# Mutating a nanobody against a bacterial HPr domain

The target was a bacterial HPr domain-containing protein, of which the sequence below may represent one domain. The site lay across its helices and neighbouring loops, and the binder was a nanobody of 113 residues. All structures and binding outcomes here were computed, and none was measured in an assay.

Target: MTRPSTENDYAERMVEIRHEEGLHMRPAMQFVDCANNFESQISVQKDTQIVDAKSIMQVTMLAATRGTILKCTARGRDAREAVETLAKILEEGIPPDKGQEKSKEKGPKPP

Starting nanobody: EVQLVESGGGVVQPGGSLRLSCVASRIPIRLLIIAWYRQTPGNQRDWLATILTSGNVVYADSVKGRFTVSRDNAKNTVYLQMNSLRPEDTALYYCRDLFRGYWGQGTLVTVSS

Backbone model:
Amino acid sequence: MTRPSTENDYAERMVEIRHEEGLHMRPAMQFVDCANNFESQISVQKDTQIVDAKSIMQVTMLAATRGTILKCTARGRDAREAVETLAKILEEGIPPDKGQEKSKEKGPKPP
Amino acid sequence: EVQLVESGGGVVQPGGSLRLSCVASRIPIRLLIIAWYRQTPGNQRDWLATILTSGNVVYADSVKGRFTVSRDNAKNTVYLQMNSLRPEDTALYYCRDLFRGYWGQGTLVTVSS
């Protein structure tokens, strides 16, 4: 028997935001950029608020902060991949590239 | 823009091992989210694993325990270590930058006796 089409696969995962910045402008943009590379329909839910993960306006309106519990839901052929990836992004965040910041904390002061 | 080049494909016997490489240019690999996929003729691409900027890896159930992803920031490379290979692992293997959606060109793995 051939495997059925995966076009309506479903996945969901509860996640807590652990990153200090939460889902503010920069982290939200990075999350949405990643979400837009999946084919599935993807939603994020905070309490009764459900938003389209591919809409920066909707995602930022959640005003989700560190410690907020979210439900990430996807429906489509890449639903499992989308949920697993995006939930980790919500949990961990994507720190900005501040290589200079760590150097300043550890580097010697100039003479 | 970012460019991804896969390599390391080849012919291997069942039960064998191969290590694939995904080399990035123009953007440090530590700033990318890289996913591995494979595709057989006439089928859609299957997701295998994703390495996040943190270095944490998520795996598809189909490859857990057999495939391992790692990253070498100095070589700007993500690796896919494939062990206990089976004929059904025969496919074209791709890496992808999940921020920009760019794909590599693919590297062919053939598992046959």
């Amino acid at each position: 028997m051939t495997r059925p089409s995966t076009e309506n696969d479903y996945a969901e995962r509860m996640v807590e935001i652990r990153h200090e910045e939460g889902l503010h402008m920069r982290p939200a943009m990075q999350f949405v950029d990643c979400a837009n590379n999946f084919e599935s329909q993807i939603s994020v839910q905070k309490d009764t608020q459900i938003v389209d993960a591919k809409s920066i306006m909707q995602v930022t309106m959640l005003a989700a902060t560190r410690g907020t519990i979210l439900k990430c839901t996807a429906r489509g052929r890449d639903a499992r991949e989308a949920v697993e990836t995006l939930a980790k992004i919500l949990e961990e965040g994507i720190p900005p590239d501040k290589g200079q910041e760590k150097s300043k904390e550890k580097g010697p002061k100039p003479p | 823009e970012v460019q991804l080049v896969e390599s390391g494909g080849g012919v291997v016997q069942p039960g064998g091992s191969l290590r694939l490489s995904c080399v990035a240019s123009r953007i440090p690999i530590r700033l990318l989210i890289i996913a591995w996929y494979r595709q057989t003729p006439g089928n859609q691409r299957d997701w295998l694993a994703t390495i996040l900027t943190s270095g944490n890896v998520v795996y598809a159930d189909s490859v857990k325990g057999r495939f391992t992803v790692s990253r070498d920031n100095a070589k700007n490379t993500v690796y896919l270590q494939m062990n206990s290979l089976r004929p059904e692992d025969t496919a074209l293997y791709y890496c992808r930058d999940l921020f920009r959606g760019y794909w590599g060109q693919g590297t062919l793995v053939t598992v046959s006796s």

Residues are numbered sequentially along each chain, not by an antibody convention. Every mutation was made in the nanobody, and each mutant was built on the running best and compared with it.

## Asparagine 56 to leucine

Changing asparagine 56 to leucine was predicted to impair engagement with the target severely. In CDR2, Asn56 had formed a hydrogen bond to the target's Glu92, whereas the mutant could not be placed reliably on the target. Leucine is similar in size but has no polar group, so it probably left that carboxylate without a needed partner. Asn56 stayed.

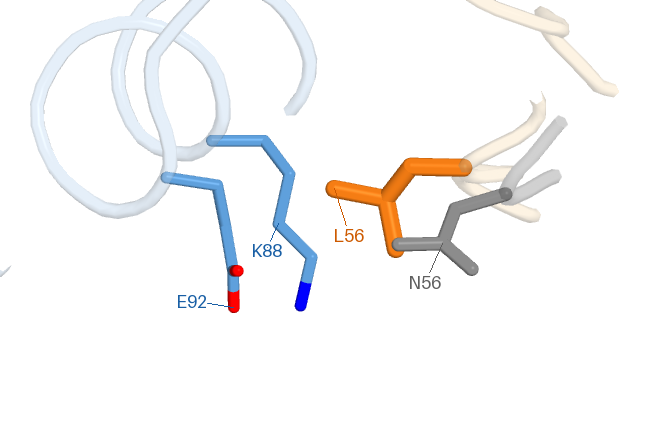
Asparagine 56 to leucine near the target's Lys88 and Glu92, with the old side chain gray, the new one orange and target residues blue. Here and below, any dashes link polar atoms that lie close in one sampled model; the text follows the consensus of the predictions, so the two can differ.

## Arginine 30 to histidine, leucine 31 to tyrosine and leucine 98 to serine

Edited in these three places, the nanobody was expected to bind far less strongly. In CDR1, Arg30 had formed a salt bridge with the target's Asp97, and Leu31 had rested against the same residue. The backbone of Leu98, in CDR3, had hydrogen-bonded to the target's Asn37. Mostly neutral histidine is a poor substitute in a salt bridge, but no dependable complex emerged to show which mutation mattered. All were discarded.

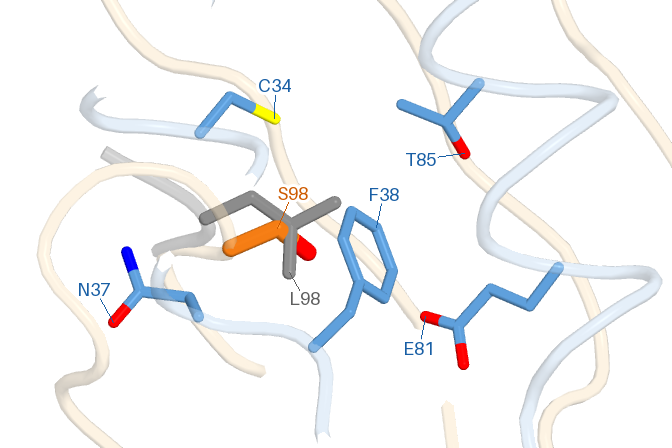
Leucine 98 to serine, overlaid on the earlier pose near the target's Cys34, Asn37 and Phe38.

## Valine 58 to tyrosine, arginine 96 to histidine and phenylalanine 99 to arginine

Following these mutations, predicted binding was much less tight, and the starting design stood. Val58, in CDR2, had leaned on the target's Glu84. In CDR3, Arg96 had hydrogen-bonded to the backbone of the target's Asn37, while Phe99 lay against the target's Gln30 and Ile94. The mutant's position was uncertain. Histidine may have been too short to reach Asn37, and a new charge may have sat poorly beside Ile94.

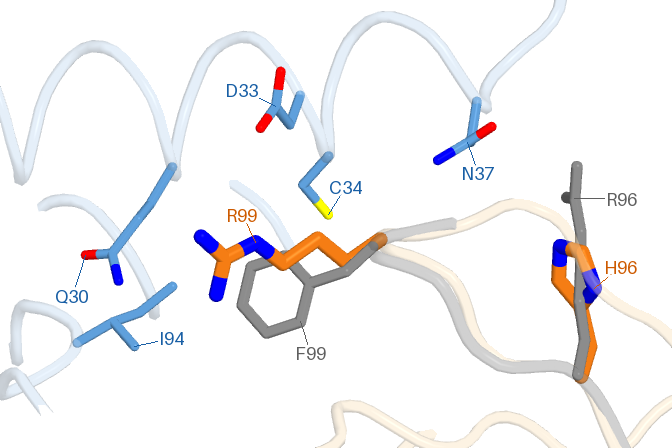
Phenylalanine 99 to arginine and arginine 96 to histidine, overlaid on the earlier pose near the target's Gln30, Asn37 and Ile94.

## Arginine 30 to proline and threonine 50 to aspartate

As modelled, this pair made the nanobody far inferior to the running best, and neither was kept. No convincing complex formed. Proline could not replace the salt bridge of Arg30, and it restricts a loop's backbone. Thr50, in CDR2, had only grazed the target's Thr85, but an aspartate there might have been repelled by the target's nearby Glu81.

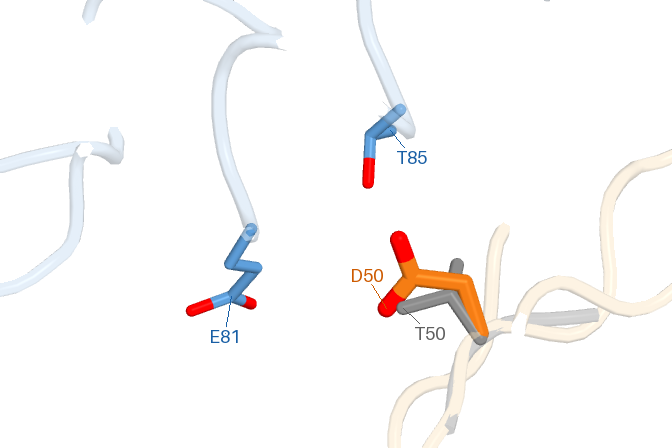
Threonine 50 to aspartate, overlaid on the earlier pose near the target's Glu81 and Thr85.

## Leucine 52, valine 58 and arginine 96, each to phenylalanine

The triple mutant's computed engagement faded sharply, and it was set aside. Leu52, in CDR2, and Val58 had sat against Lys88 and Glu84 on one target helix. With the rings in place, no binding arrangement was well supported. They may have crowded that helix, and Phe96 could not reproduce arginine's side-chain hydrogen bonding.

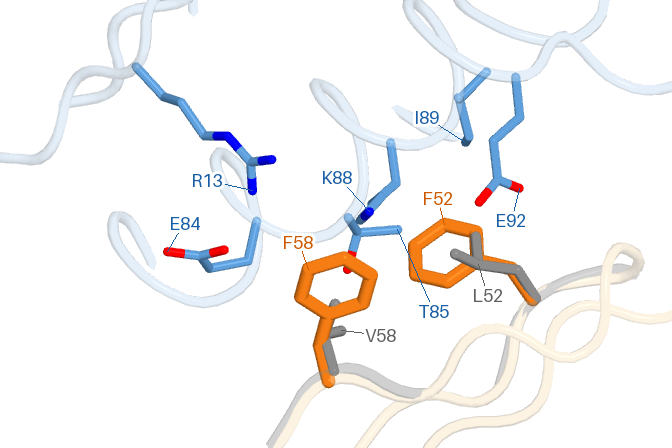
Leucine 52 and valine 58 to phenylalanine, overlaid on the earlier pose near the target's Glu84, Thr85 and Lys88.

## Arginine 30 to lysine and leucine 52 to isoleucine

This double mutant was predicted to bind worse and was dropped. Ile52 still met the target's Lys88, but Lys30 made no lasting contact where arginine had paired with the target's Asp97. Lysine keeps the charge but lacks arginine's broad hydrogen-bonding head. The lost salt bridge was a plausible cause, although isoleucine's different branching could also have contributed.

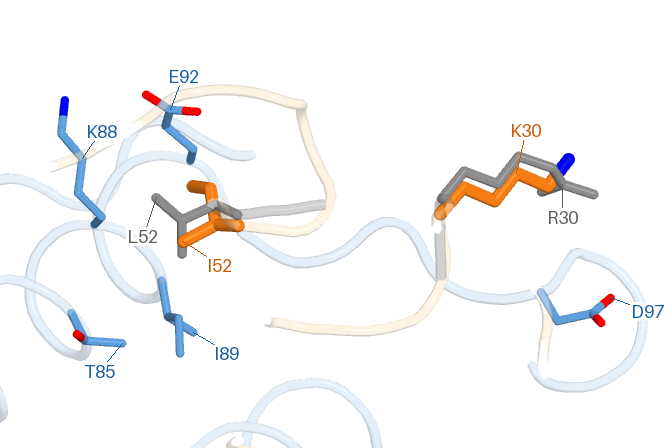
Leucine 52 to isoleucine and arginine 30 to lysine near the target's Lys88 and Asp97.

## Serine 54 to tryptophan and valine 58 to asparagine

When the nanobody took on these CDR2 mutations, its predicted engagement was greatly impaired, so neither went forward. Ser54 had hydrogen-bonded to the target's Glu92, and Val58 had offered a nonpolar surface to the target's Glu84. The mutant had no trustworthy placement. Either tryptophan's large double ring or the new polarity at position 58 could have been responsible.

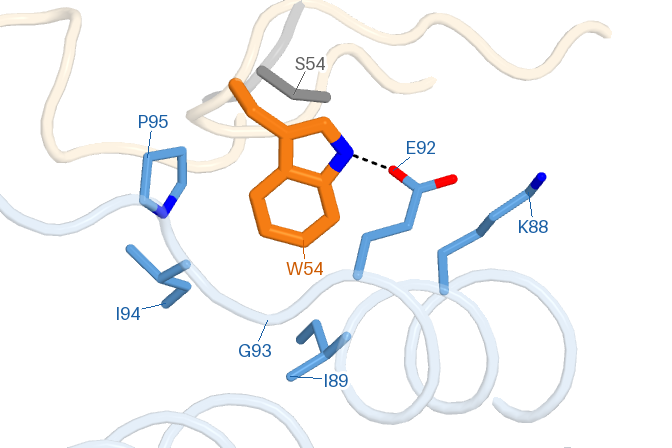
Serine 54 to tryptophan near the target's Glu92, Ile94 and Pro95.

## Arginine 30 to glycine and arginine 96 to aspartate

So edited, the nanobody was expected to bind much less strongly, and the running best was unchanged. No credible complex was found. Glycine removed the side chain that had paired with the target's Asp97. Aspartate, a hydrogen-bond acceptor, could not stand in for arginine as a donor to the backbone of the target's Asn37.

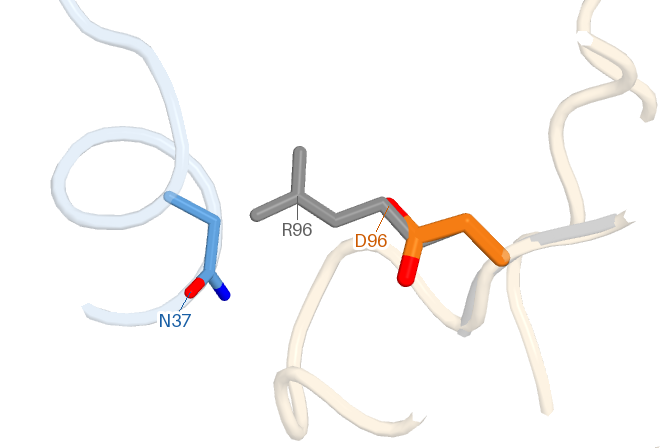
Arginine 96 to aspartate, overlaid on the earlier pose near the target's Asn37.

## Threonine 53 to tyrosine and phenylalanine 99 to serine

Following these mutations, the nanobody was predicted to bind more tightly, and it became the running best. Thr53, in CDR2, had only brushed the target's Ile94 and Pro95. Tyr53 lay against both and hydrogen-bonded to the target's Gln30, while the nanobody's Leu31 gained contact with Pro95. Ser99 gave up phenylalanine's packing and its backbone bond to the target's Asn37. Tyrosine seemed to take over the Ile94 surface from another loop, though neither mutation was tested alone.

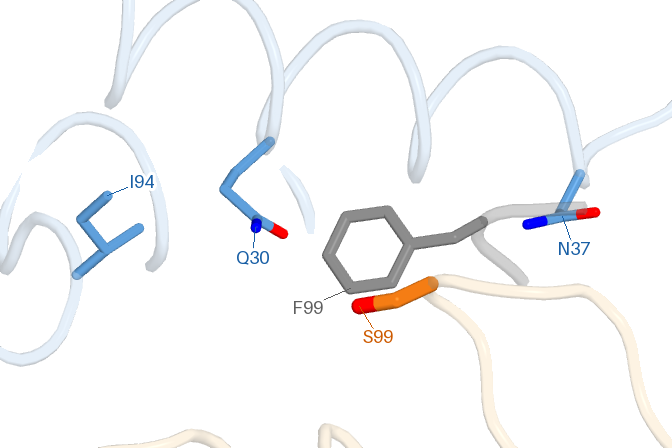
Phenylalanine 99 to serine near the target's Gln30, Asn37 and Ile94.

## Isoleucine 33 to leucine, asparagine 56 to serine and arginine 96 to tyrosine

In terms of predicted binding, this mutant was far inferior to the running best and was rejected. Ile33, in CDR1, had made a hydrophobic contact with the target's Ile89, and Asn56 and Arg96 had bonded to the target's Glu92 and Asn37. The replacements could in principle offer similar chemistry, but no clear binding mode remained. Altered shape or reach at any of the three might explain this.

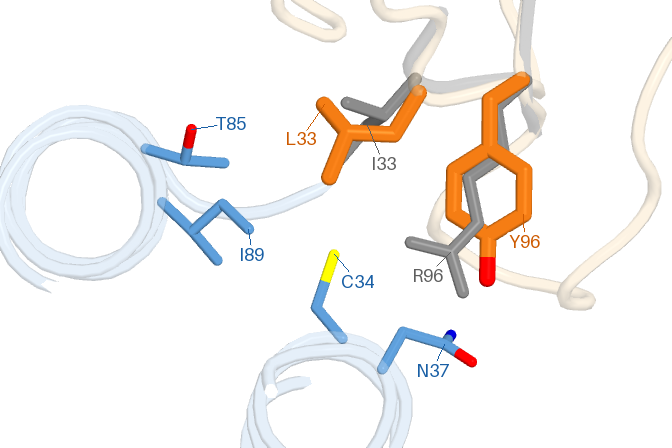
Isoleucine 33 to leucine and arginine 96 to tyrosine, overlaid on the earlier pose near the target's Asn37 and Ile89.

## Isoleucine 29 to leucine, tyrosine 53 to isoleucine and serine 99 to phenylalanine

This mutant's modelled engagement faded, so Tyr53 and Ser99 remained. Position 29, in CDR1, made no persistent contact in either form. Phe99 recovered its backbone bond to the target's Asn37 and nestled against the target's Gln30, Cys34 and Ile94. However, Ile53 kept only the target's Pro95, which the nanobody's Leu31 no longer met. Restoring the CDR3 ring apparently did not make up for losing tyrosine's ring and hydroxyl.

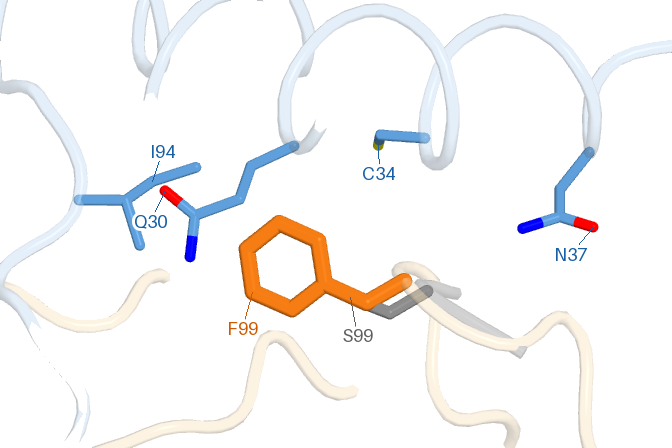
Serine 99 to phenylalanine near the target's Gln30, Cys34, Asn37 and Ile94.

## Valine 58 to aspartate, leucine 98 to phenylalanine and tyrosine 102 to arginine

This combination gave worse predicted binding and was dropped. The nanobody sat differently on the target. Asp58 left the target's Glu84, perhaps repelled by it, for a salt bridge with the target's Arg26 and a hydrogen bond to its Gln30. Phe98 met the target's Lys88, Ile89, Glu92 and Ile94, where leucine had engaged Asn37 and Phe38. Position 102, in CDR3, made no regular contact before or after. The new contacts came at the expense of old ones.

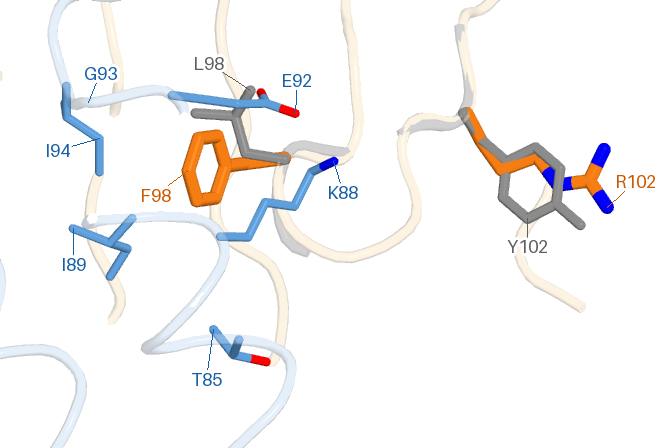
Leucine 98 to phenylalanine and tyrosine 102 to arginine near the target's Lys88, Ile89 and Ile94, with the old binder overlaid on the new pose.

## Serine 54 to phenylalanine

Changing serine 54 to phenylalanine was predicted to enhance engagement, giving a new running best. Serine's hydrogen bond to the target's Glu92 gave way to a ring lying against the target's Glu92, Ile94 and Pro95. The nanobody's Leu52 also gained contact with the target's Thr85. Covering this largely nonpolar patch was apparently worth more than the bond. The earlier tryptophan may have been too large, or hindered by its accompanying mutation or the absence of Tyr53.

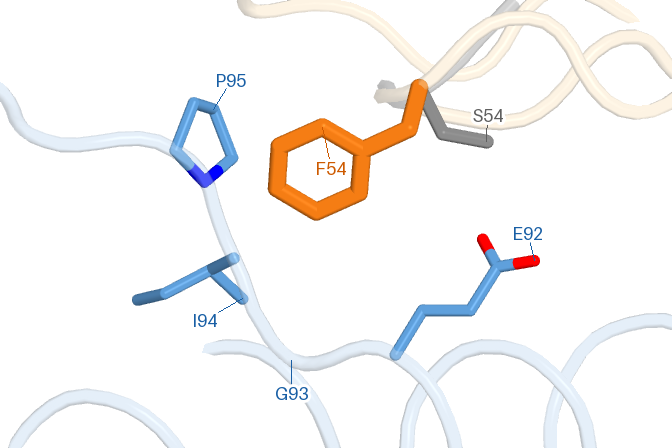
Serine 54 to phenylalanine near the target's Glu92, Ile94 and Pro95.

## Arginine 30 to aspartate and phenylalanine 54 to serine

With these two mutations, the nanobody was expected to bind far less strongly, and both were discarded. Arg30 had by then only skimmed the target's Pro95 and Glu101, and Asp30 held no contact. Ser54 regained its bond to the target's Glu92 but lost the ring's packing. The nanobody's Leu52 also parted from the target's Thr85, and its Tyr53 lost the bond to the target's Gln30. That bond had previously coexisted with Ser54, suggesting that an aspartate near this acidic stretch did harm of its own.

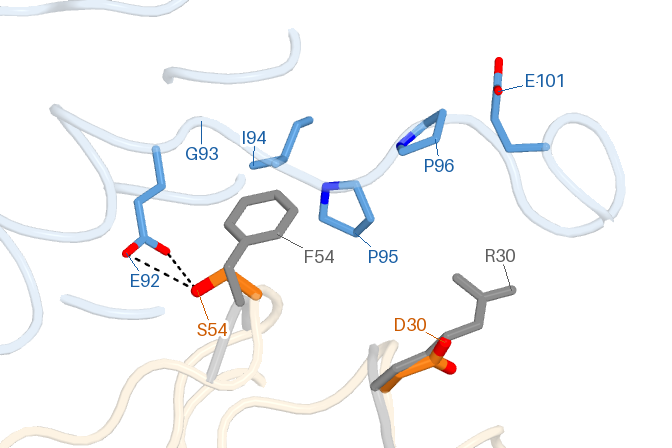
Phenylalanine 54 to serine and arginine 30 to aspartate near the target's Glu92, Ile94, Pro95 and Glu101.

## Leucine 52 to arginine

Following the change of leucine 52 to arginine, predicted binding was much less tight, and leucine was retained. Leu52 had fitted against the target's Thr85 and Lys88, whereas the mutant had no reliable position. A long, positive side chain probably suited neither the space nor the neighbouring lysine's charge.

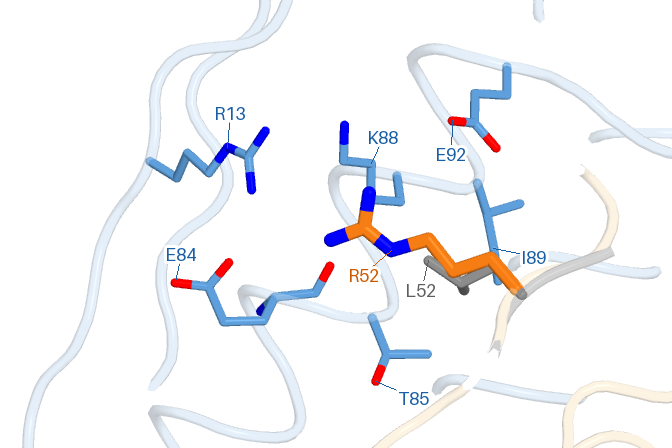
Leucine 52 to arginine, overlaid on the earlier pose near the target's Thr85 and Lys88.

## Phenylalanine 54 to serine, leucine 98 to proline and serine 99 to phenylalanine

By prediction, these mutations made the nanobody far inferior to the running best, and none was adopted. No well-defined complex remained. Ser54 and Phe99 had coexisted in the starting design, which cast suspicion on Pro98. Proline lacks an amide hydrogen and may have disrupted the backbone bond from Leu98 to the target's Asn37. Losing Phe54 probably added to the cost.

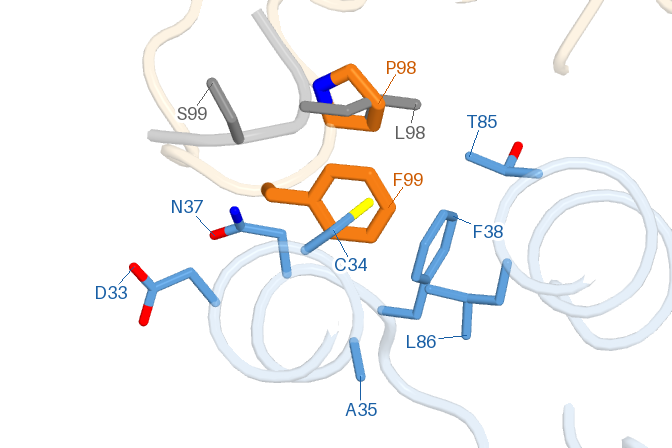
Leucine 98 to proline and serine 99 to phenylalanine, overlaid on the earlier pose near the target's Cys34, Asn37 and Phe38.

## Leucine 31 to glutamine, asparagine 56 to threonine and serine 99 to valine

This mutant's computed engagement intensified, and all three mutations were kept. The nanobody's Gln31 rested on the target's Pro95, as leucine had. Thr56 preserved the hydrogen bond to the target's Glu92 and added packing against its Lys88. Val99 formed a backbone bond to the target's Asn37, which serine had merely brushed. These gains apparently outweighed two lost contacts, from Leu52 to the target's Thr85 and Leu98 to its Phe38, although no single mutation could be credited.

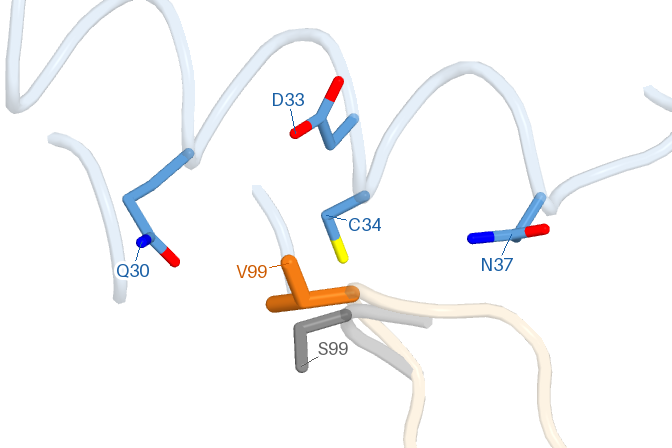
Serine 99 to valine near the target's Gln30, Asp33, Cys34 and Asn37.

## The resulting design and the target's preferences

That mutant was the best overall. It carried Gln31, Tyr53, Phe54, Thr56 and Val99, had a confidently modelled interface and was predicted to bind far better than the start.

Final nanobody: EVQLVESGGGVVQPGGSLRLSCVASRIPIRQLIIAWYRQTPGNQRDWLATILYFGTVVYADSVKGRFTVSRDNAKNTVYLQMNSLRPEDTALYYCRDLVRGYWGQGTLVTVSS

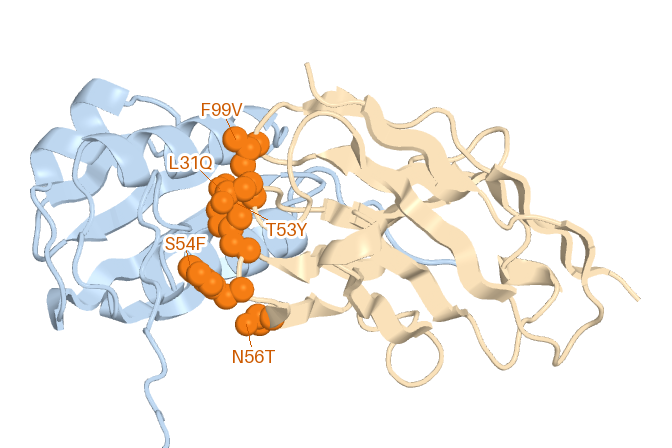
The final complex, with the target pale blue, the nanobody pale orange and side chains that differ from the start shown as orange spheres.

The predictions favored aromatic rings at nanobody positions 53 and 54 over the target's Ile94 and Pro95, with Tyr53 also bonding to the target's Gln30. Along the target's helix, they favored compact nonpolar residues: Ile33 against Ile89, Leu52 against Lys88 and Val58 against Glu84. Position 56 suited a small donor to the target's Glu92, such as threonine or asparagine.

The target's Asn37 was held by the nanobody's Arg96 and the backbones of Leu98 and Val99. In the framework, Tyr37 and Trp47 met the target's Glu81, and Gln44 bonded to its Arg77, though these three positions were never varied.

The clearest changes to avoid were leucine at 56 and arginine at 52. Replacing Arg30, Val58 or Arg96, or placing proline at 98, also always accompanied weaker predicted binding, but only in combinations, so those warnings were less certain.